# Designing a helical minibinder against mitochondrial inner membrane protease subunit 2

A mostly greasy helix poses a chemical problem: a binder must cover its nonpolar side chains while accommodating the polar groups around them. Here such a helix has lysines near one end and lies beside strands bearing tryptophans. The target is mitochondrial inner membrane protease subunit 2 from Kazachstania, possibly only one domain of it.

Target sequence: MKRYTKLVLLTISWLPVAMTTAELVNISKINGKSMRPTLNPSDKDTDWVILKLFRPAKNLQRNDIILFKSPFDPKILFCKRVKGLDKDLIRLEHENIRVPRGHIWVEGDNVHSVDSRTFGPISKGLILGKVKCIVWPPRRWGTDLNKWAGRDAMVNEDDKMHFIDSE

The starting binder has 81 residues in three helices: SEEEEAEEVYKELRKLGEKYPEKEREAWFRTLDKIYKIKKDYIEAKKKGPSKELDDKFYKDMSKAVQSYFEDLKKIKKEAQ

The predicted pose of the binder on its target:
């Protein structure tokens, strides 16, 4: 118990150094349940993450977890997984949607997430940063952020061929 | 004793922060003072009877203090930009 507390506090004592010397590194509290089970898997704790500030947008990859401003209210921050990049063809139940240039398609890992399936693609300009790892609580250190990455949102090759053939 | 060990850990951790920039150092020292008080109160309460409820309270209070420190660090970085 005493050694555990000391170890935890020694580990987080490096945060002031890291955040002071690396301008693009920050920390953020993750609110909400849309990324369960990857983030905030239980109601007892709220995850804090290391955030790498997003610049430039060209380094964004599918399955990245991002923090971004809500398209409806810039005071509200969302955390979702990138499931489509610009020009990707996204599979929906009754249609397919092409992601416009300069936009991305985002989905939460939680089946109940309100995300691009509801509000459509979002502008890359809303992105604040990429989630790199969990910094708090300590029992969640080392979590694989890609273990529960959700559905493959992309139209597969067979569906593309049928769509093209049908016109 | 357990009290002596807690004081030694507090002093060691405080020394780590002596070279932080002023605002970061102040936030670290405030947080360590909170954590040290939480630890002392926990040690004293255990003398009257250890329990799972005491352990749960200790970890909850510690987590709150650390998360408050994270809020302080986030604010300091935002103000420096």

Each mutant makes one change to the template, the best design so far. All structures and outcomes here are computed predictions, untested by experiment.

## 1. p.Ser63Asp

With p.Ser63Asp, in the binder's third helix, predicted affinity is higher. Serine hydrogen-bonds to the target's Trp136, and aspartate keeps that bond, perhaps as a better acceptor for the indole NH. Elsewhere, binder Pro21, Leu32 and Phe58 gain contact with target Thr20, Leu9 and Met1, respectively, while binder Gln67 loses contact with Trp136. This mutant becomes the template.

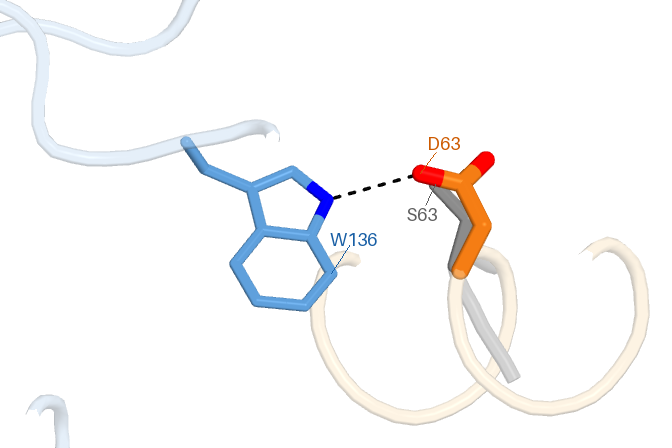
The p.Ser63Asp change beside target Trp136, with the old side chain in gray, the new one in orange and target residues in blue. Dashes in these pictures mark polar contacts in a single prediction; the description keeps to bonds found in a majority of the models.

## 2. p.Phe58Lys

The p.Phe58Lys mutant, also in the third helix, is predicted to bind far more weakly. Phenylalanine rests against the target's Met1 and Tyr4, whereas lysine only grazes Met1. Binder Trp28, Leu32 and Tyr42 also lose contact with target Ile12, Leu9 and Met1, respectively. A flexible, charged chain is probably a poor substitute for a ring on this nonpolar patch. Phe58 stays.

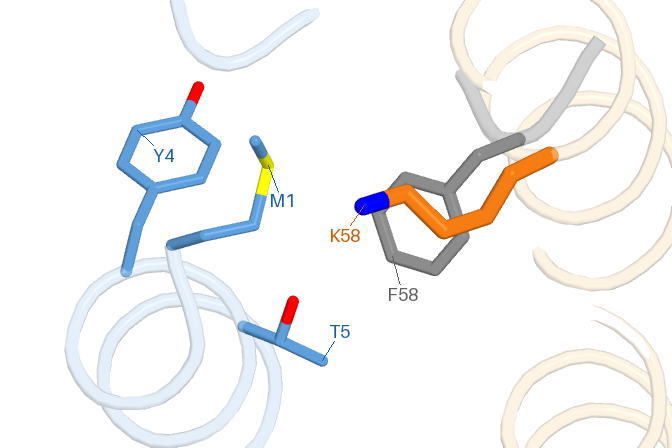
The p.Phe58Lys change with target Met1, Tyr4 and Thr5.

## 3. p.Glu5Gln

Making p.Glu5Gln in the first helix gives a much lower predicted affinity. The template's glutamate lies against the target's Lys2, and formed a salt bridge with it in the starting design. Glutamine has nearly the same shape without the charge, so lost attraction is a plausible cause. The mutant cannot be placed reliably on the target, leaving its contacts unknown, and is dropped.

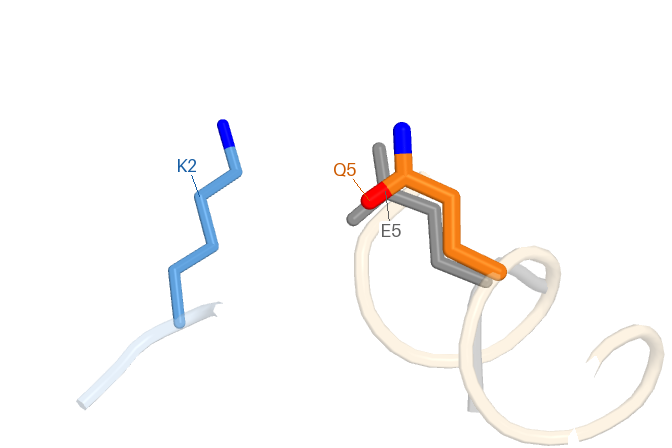
The p.Glu5Gln change near target Lys2, with the mutant overlaid on the template's pose.

## 4. p.Asp63Tyr

With p.Asp63Tyr, the binder is predicted to bind far worse. The hydrogen bond to target Trp136 disappears, and tyrosine finds no lasting partner. The binder shifts, with its Tyr20, Pro21 and Trp28 losing contact with target Val17, Thr20 and Ile12, respectively. The ring may be too bulky for a position that accommodates serine and aspartate. Asp63 is retained.

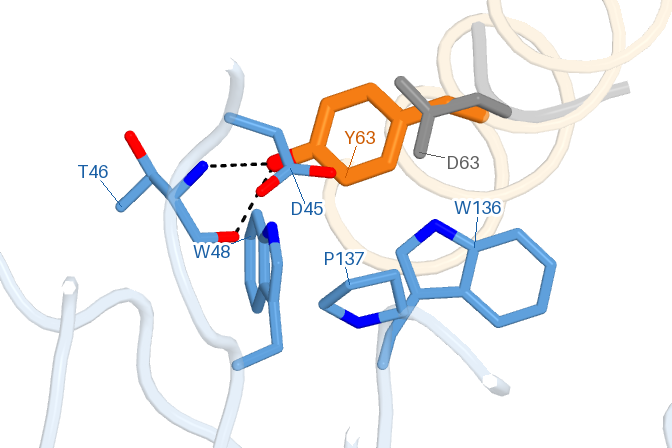
The p.Asp63Tyr change with target Asp45, Thr46, Trp48, Trp136 and Pro137.

## 5. p.Leu73Val

Predicted affinity is lower for p.Leu73Val, in the third helix. Leucine spans the target's Leu15, Pro16 and Met19, but valine reaches only Met19. Binder Met62 gains contact with target Val8, while the salt bridge from binder Glu12 to target Lys6 is lost. Both side chains are nonpolar, so leucine's longer reach probably matters, along with its greater preference for helices. The template keeps Leu73.

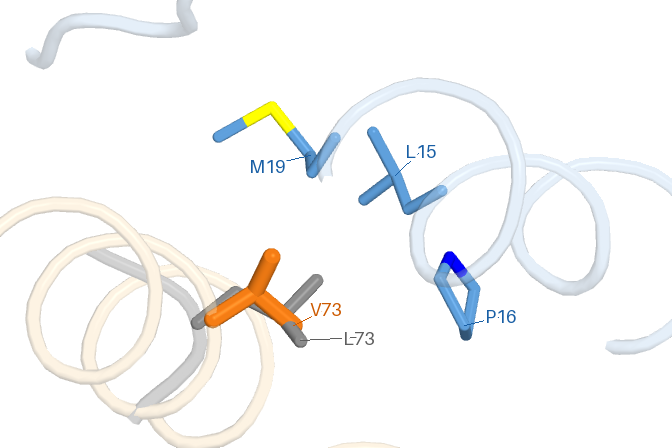
The p.Leu73Val change with target Leu15, Pro16 and Met19.

## 6. p.Trp28Ala

The p.Trp28Ala change, in the second helix, makes predicted affinity far lower. Tryptophan covers Leu9, Ile12 and Ser13 along the target helix, an area that a methyl group cannot match. No dependable binding arrangement emerges for the mutant, which suggests that the indole helps seat the whole binder. Trp28 stays.

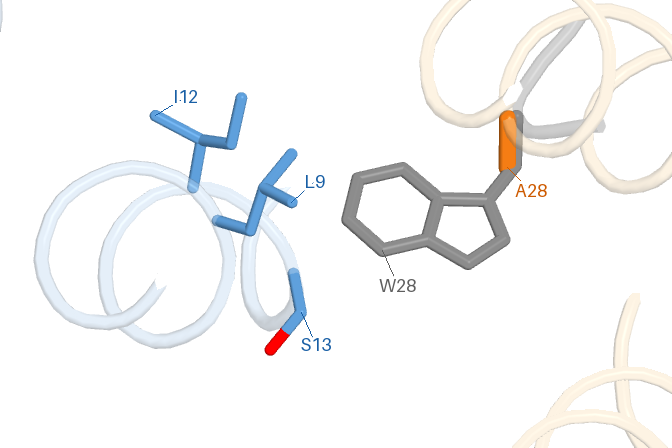
The p.Trp28Ala change near target Leu9, Ile12 and Ser13, with the mutant overlaid on the template's pose.

## 7. p.Glu5Ser

The p.Glu5Ser mutant is predicted to bind much more weakly. Serine lacks both the length and the charge that glutamate brings to the target's Lys2, and the binder's placement again becomes uncertain. Since glutamine preserves the length and also fares badly, the missing negative charge is the simplest shared explanation. Glu5 is kept.

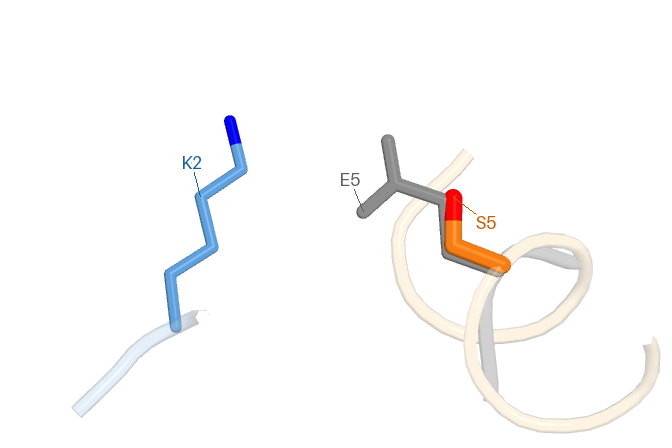
The p.Glu5Ser change near target Lys2, with the mutant overlaid on the template's pose.

## 8. p.Leu16Val

For p.Leu16Val, in the first helix, predicted affinity is essentially unchanged. Either side chain only brushes the target's Leu10 and Ser13, so shortening it probably sacrifices little. Binder Lys77 gains a hydrogen bond to the backbone of target Glu23, while binder Pro21, Leu32 and Phe58 lose contact with target Thr20, Leu9 and Tyr4, respectively. With no clear advantage, the change is set aside.

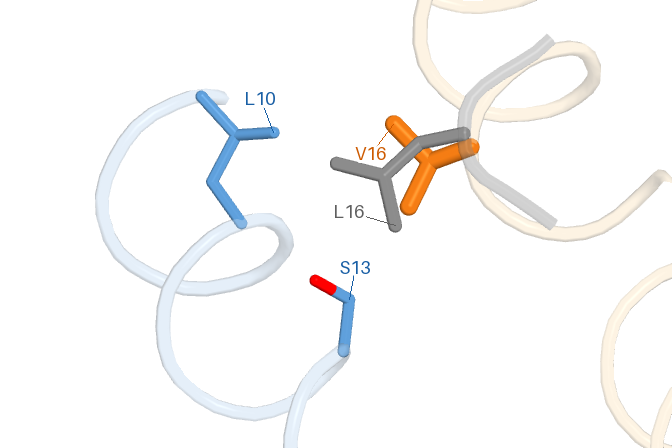
The p.Leu16Val change with target Leu10 and Ser13.

## 9. p.Glu12Leu

The binder carrying p.Glu12Leu, in the first helix, is predicted to bind worse. Glutamate forms a salt bridge with the target's Lys6, while leucine makes only glancing contact with Lys6 and Leu10. Binder Trp28 and Leu32 also lose contact with target Leu9, and binder Phe58 with target Tyr4. The added nonpolar surface apparently cannot replace the charge pair. Glu12 remains.

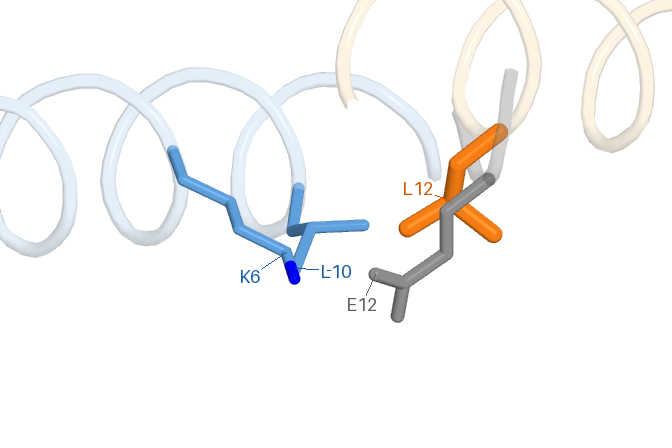
The p.Glu12Leu change with target Lys6 and Leu10.

## 10. p.Glu24Gln

With p.Glu24Gln, in the second helix, the binder is predicted to bind more tightly. Glutamate lies against the target's Pro16 and Thr20, and glutamine keeps only the Pro16 contact, so contacts alone do not explain the gain. Neither target residue offers a positive charge, and a neutral amide may cost less than a carboxylate to shield from water. This mutant, which also carries Asp63, becomes the template.

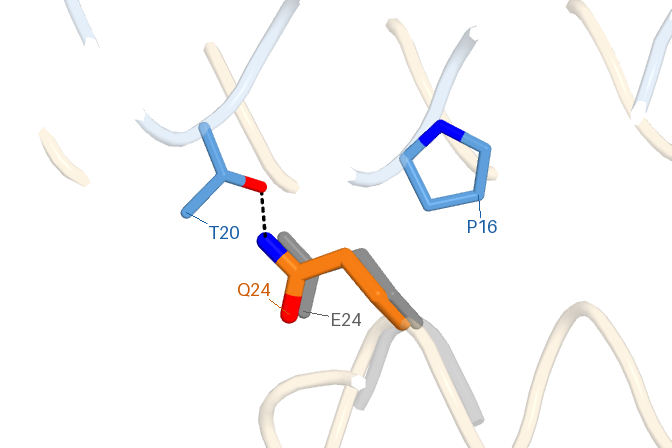
The p.Glu24Gln change with target Pro16 and Thr20.

## 11. p.Lys39Gln

Predicted affinity is lower with p.Lys39Gln, in the second helix. Lysine only skims the target's Met1, Lys2 and Thr5, whereas glutamine hydrogen-bonds to Thr5. However, binder Glu12 loses its salt bridge to target Lys6, and binder Gln67 no longer nestles against target Trp48. Those losses may outweigh the new bond. The template keeps Lys39.

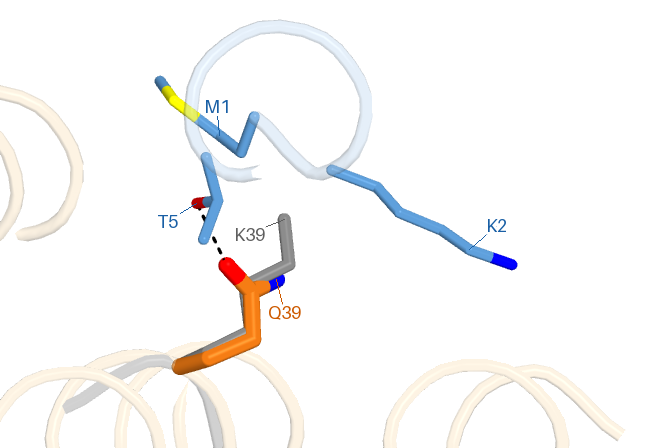
The p.Lys39Gln change with target Met1, Lys2 and Thr5.

## 12. p.Lys19Gly

The p.Lys19Gly mutant, altered in the loop between the first two helices, is predicted to bind far worse. Neither residue touches the target consistently, so contacts give no explanation. Glycine might loosen the loop that positions binder Tyr20, which hydrogen-bonds to the backbone of target Ser13. Lys19 stays.

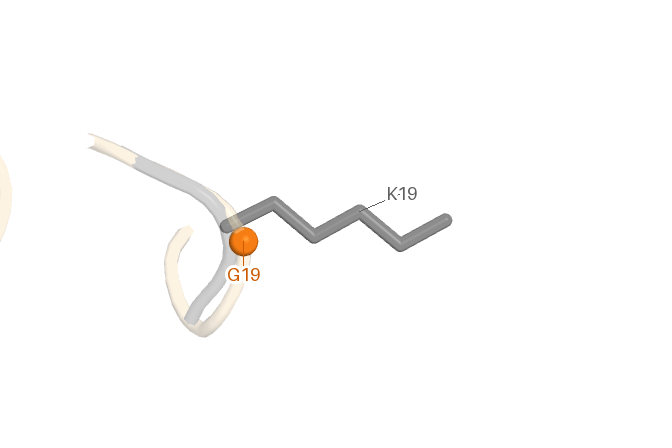
The p.Lys19Gly change, with no target residue near enough to be drawn.

## 13. p.Asp63Ile

Introducing p.Asp63Ile leaves predicted affinity much lower. Isoleucine's side chain cannot make aspartate's hydrogen bond to target Trp136, and the model finds no trustworthy position for the binder. Taken with serine and tyrosine, this suggests that the position needs a side chain that is both small and polar. Asp63 is kept.

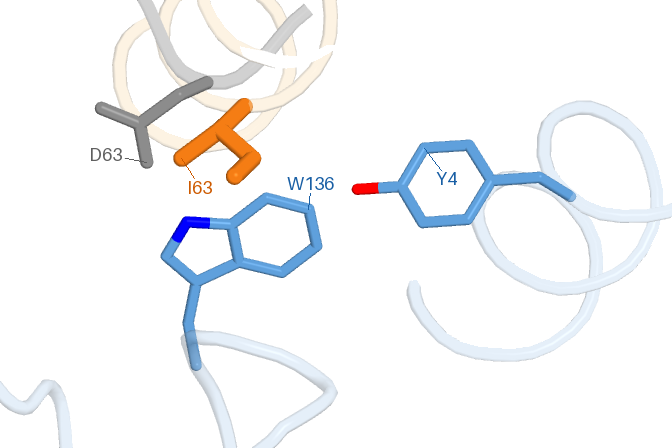
The p.Asp63Ile change near target Tyr4 and Trp136, with the mutant overlaid on the template's pose.

## 14. p.Tyr42Ile

The p.Tyr42Ile change, in the second helix, yields a mutant predicted to bind more weakly. Tyrosine sits against the target's Met1, which isoleucine scarcely reaches. Aromatic rings pair well with methionine, and the shorter, branched side chain probably covers it less fully. Tyr42 remains.

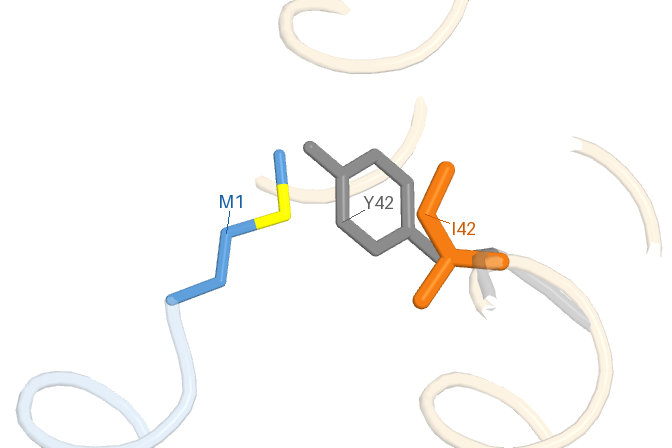
The p.Tyr42Ile change with target Met1.

## 15. p.Trp28Lys

With p.Trp28Lys, predicted affinity is far lower. Lysine replaces the indole covering target Leu9, Ile12 and Ser13, and the mutant has no well-defined placement. Alanine fares similarly without adding a charge, so the common cause is probably loss of the broad, flat ring. The template is unchanged.

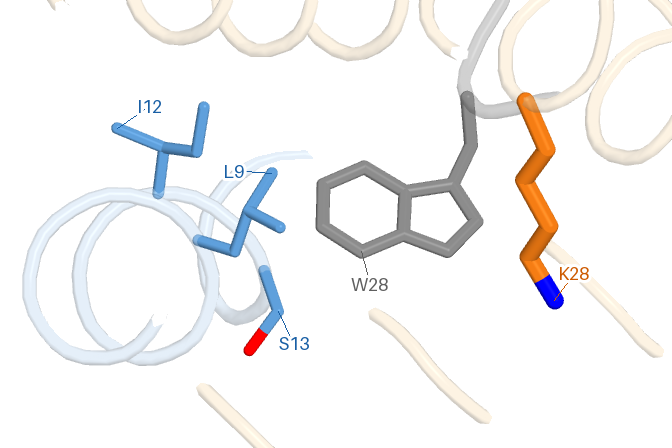
The p.Trp28Lys change near target Leu9, Ile12 and Ser13, with the mutant overlaid on the template's pose.

## The best design and what the target favors

The best design combines p.Ser63Asp and p.Glu24Gln. It is predicted to bind far better than the starting binder, and its interface is modelled with confidence.

Final sequence: SEEEEAEEVYKELRKLGEKYPEKQREAWFRTLDKIYKIKKDYIEAKKKGPSKELDDKFYKDMDKAVQSYFEDLKKIKKEAQ

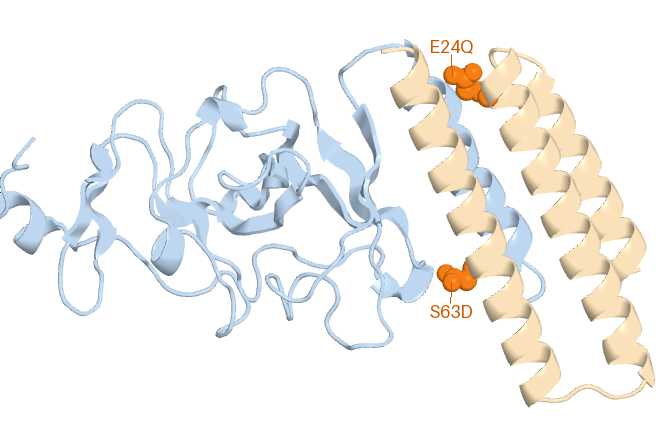
The final complex, with the target in pale blue, the binder in pale orange and the side chains from p.Glu24Gln and p.Ser63Asp as orange spheres.

The predictions favor broad nonpolar coverage of the target helix. Binder Trp28 covers target Leu9, Ile12 and Ser13, the rings of binder Phe58 and Tyr42 meet target Met1, and binder Leu73 reaches target Leu15, Pro16 and Met19. Binder Phe70 bridges the helix and the strands bearing Trp48 and Trp136, and binder Lys77 hydrogen-bonds to the backbone of target Met19, Ala22 and Val25, although no mutant tests either position.

For polar positions, the predictions favor matching the local partner. That means glutamates at binder positions 5 and 12, near target Lys2 and Lys6, a small hydrogen-bond acceptor such as aspartate at 63 for target Trp136, and neutral glutamine at 24 beside target Pro16. Binder position 16 tolerates leucine or valine.

The predictions argue against shrinking the large nonpolar side chains or replacing them with lysine, removing the acids near the target's lysines, and putting a bulky or greasy residue at 63. They also favor keeping binder Lys19 over glycine and Lys39 over glutamine, even though these lysines make little direct contact with the target.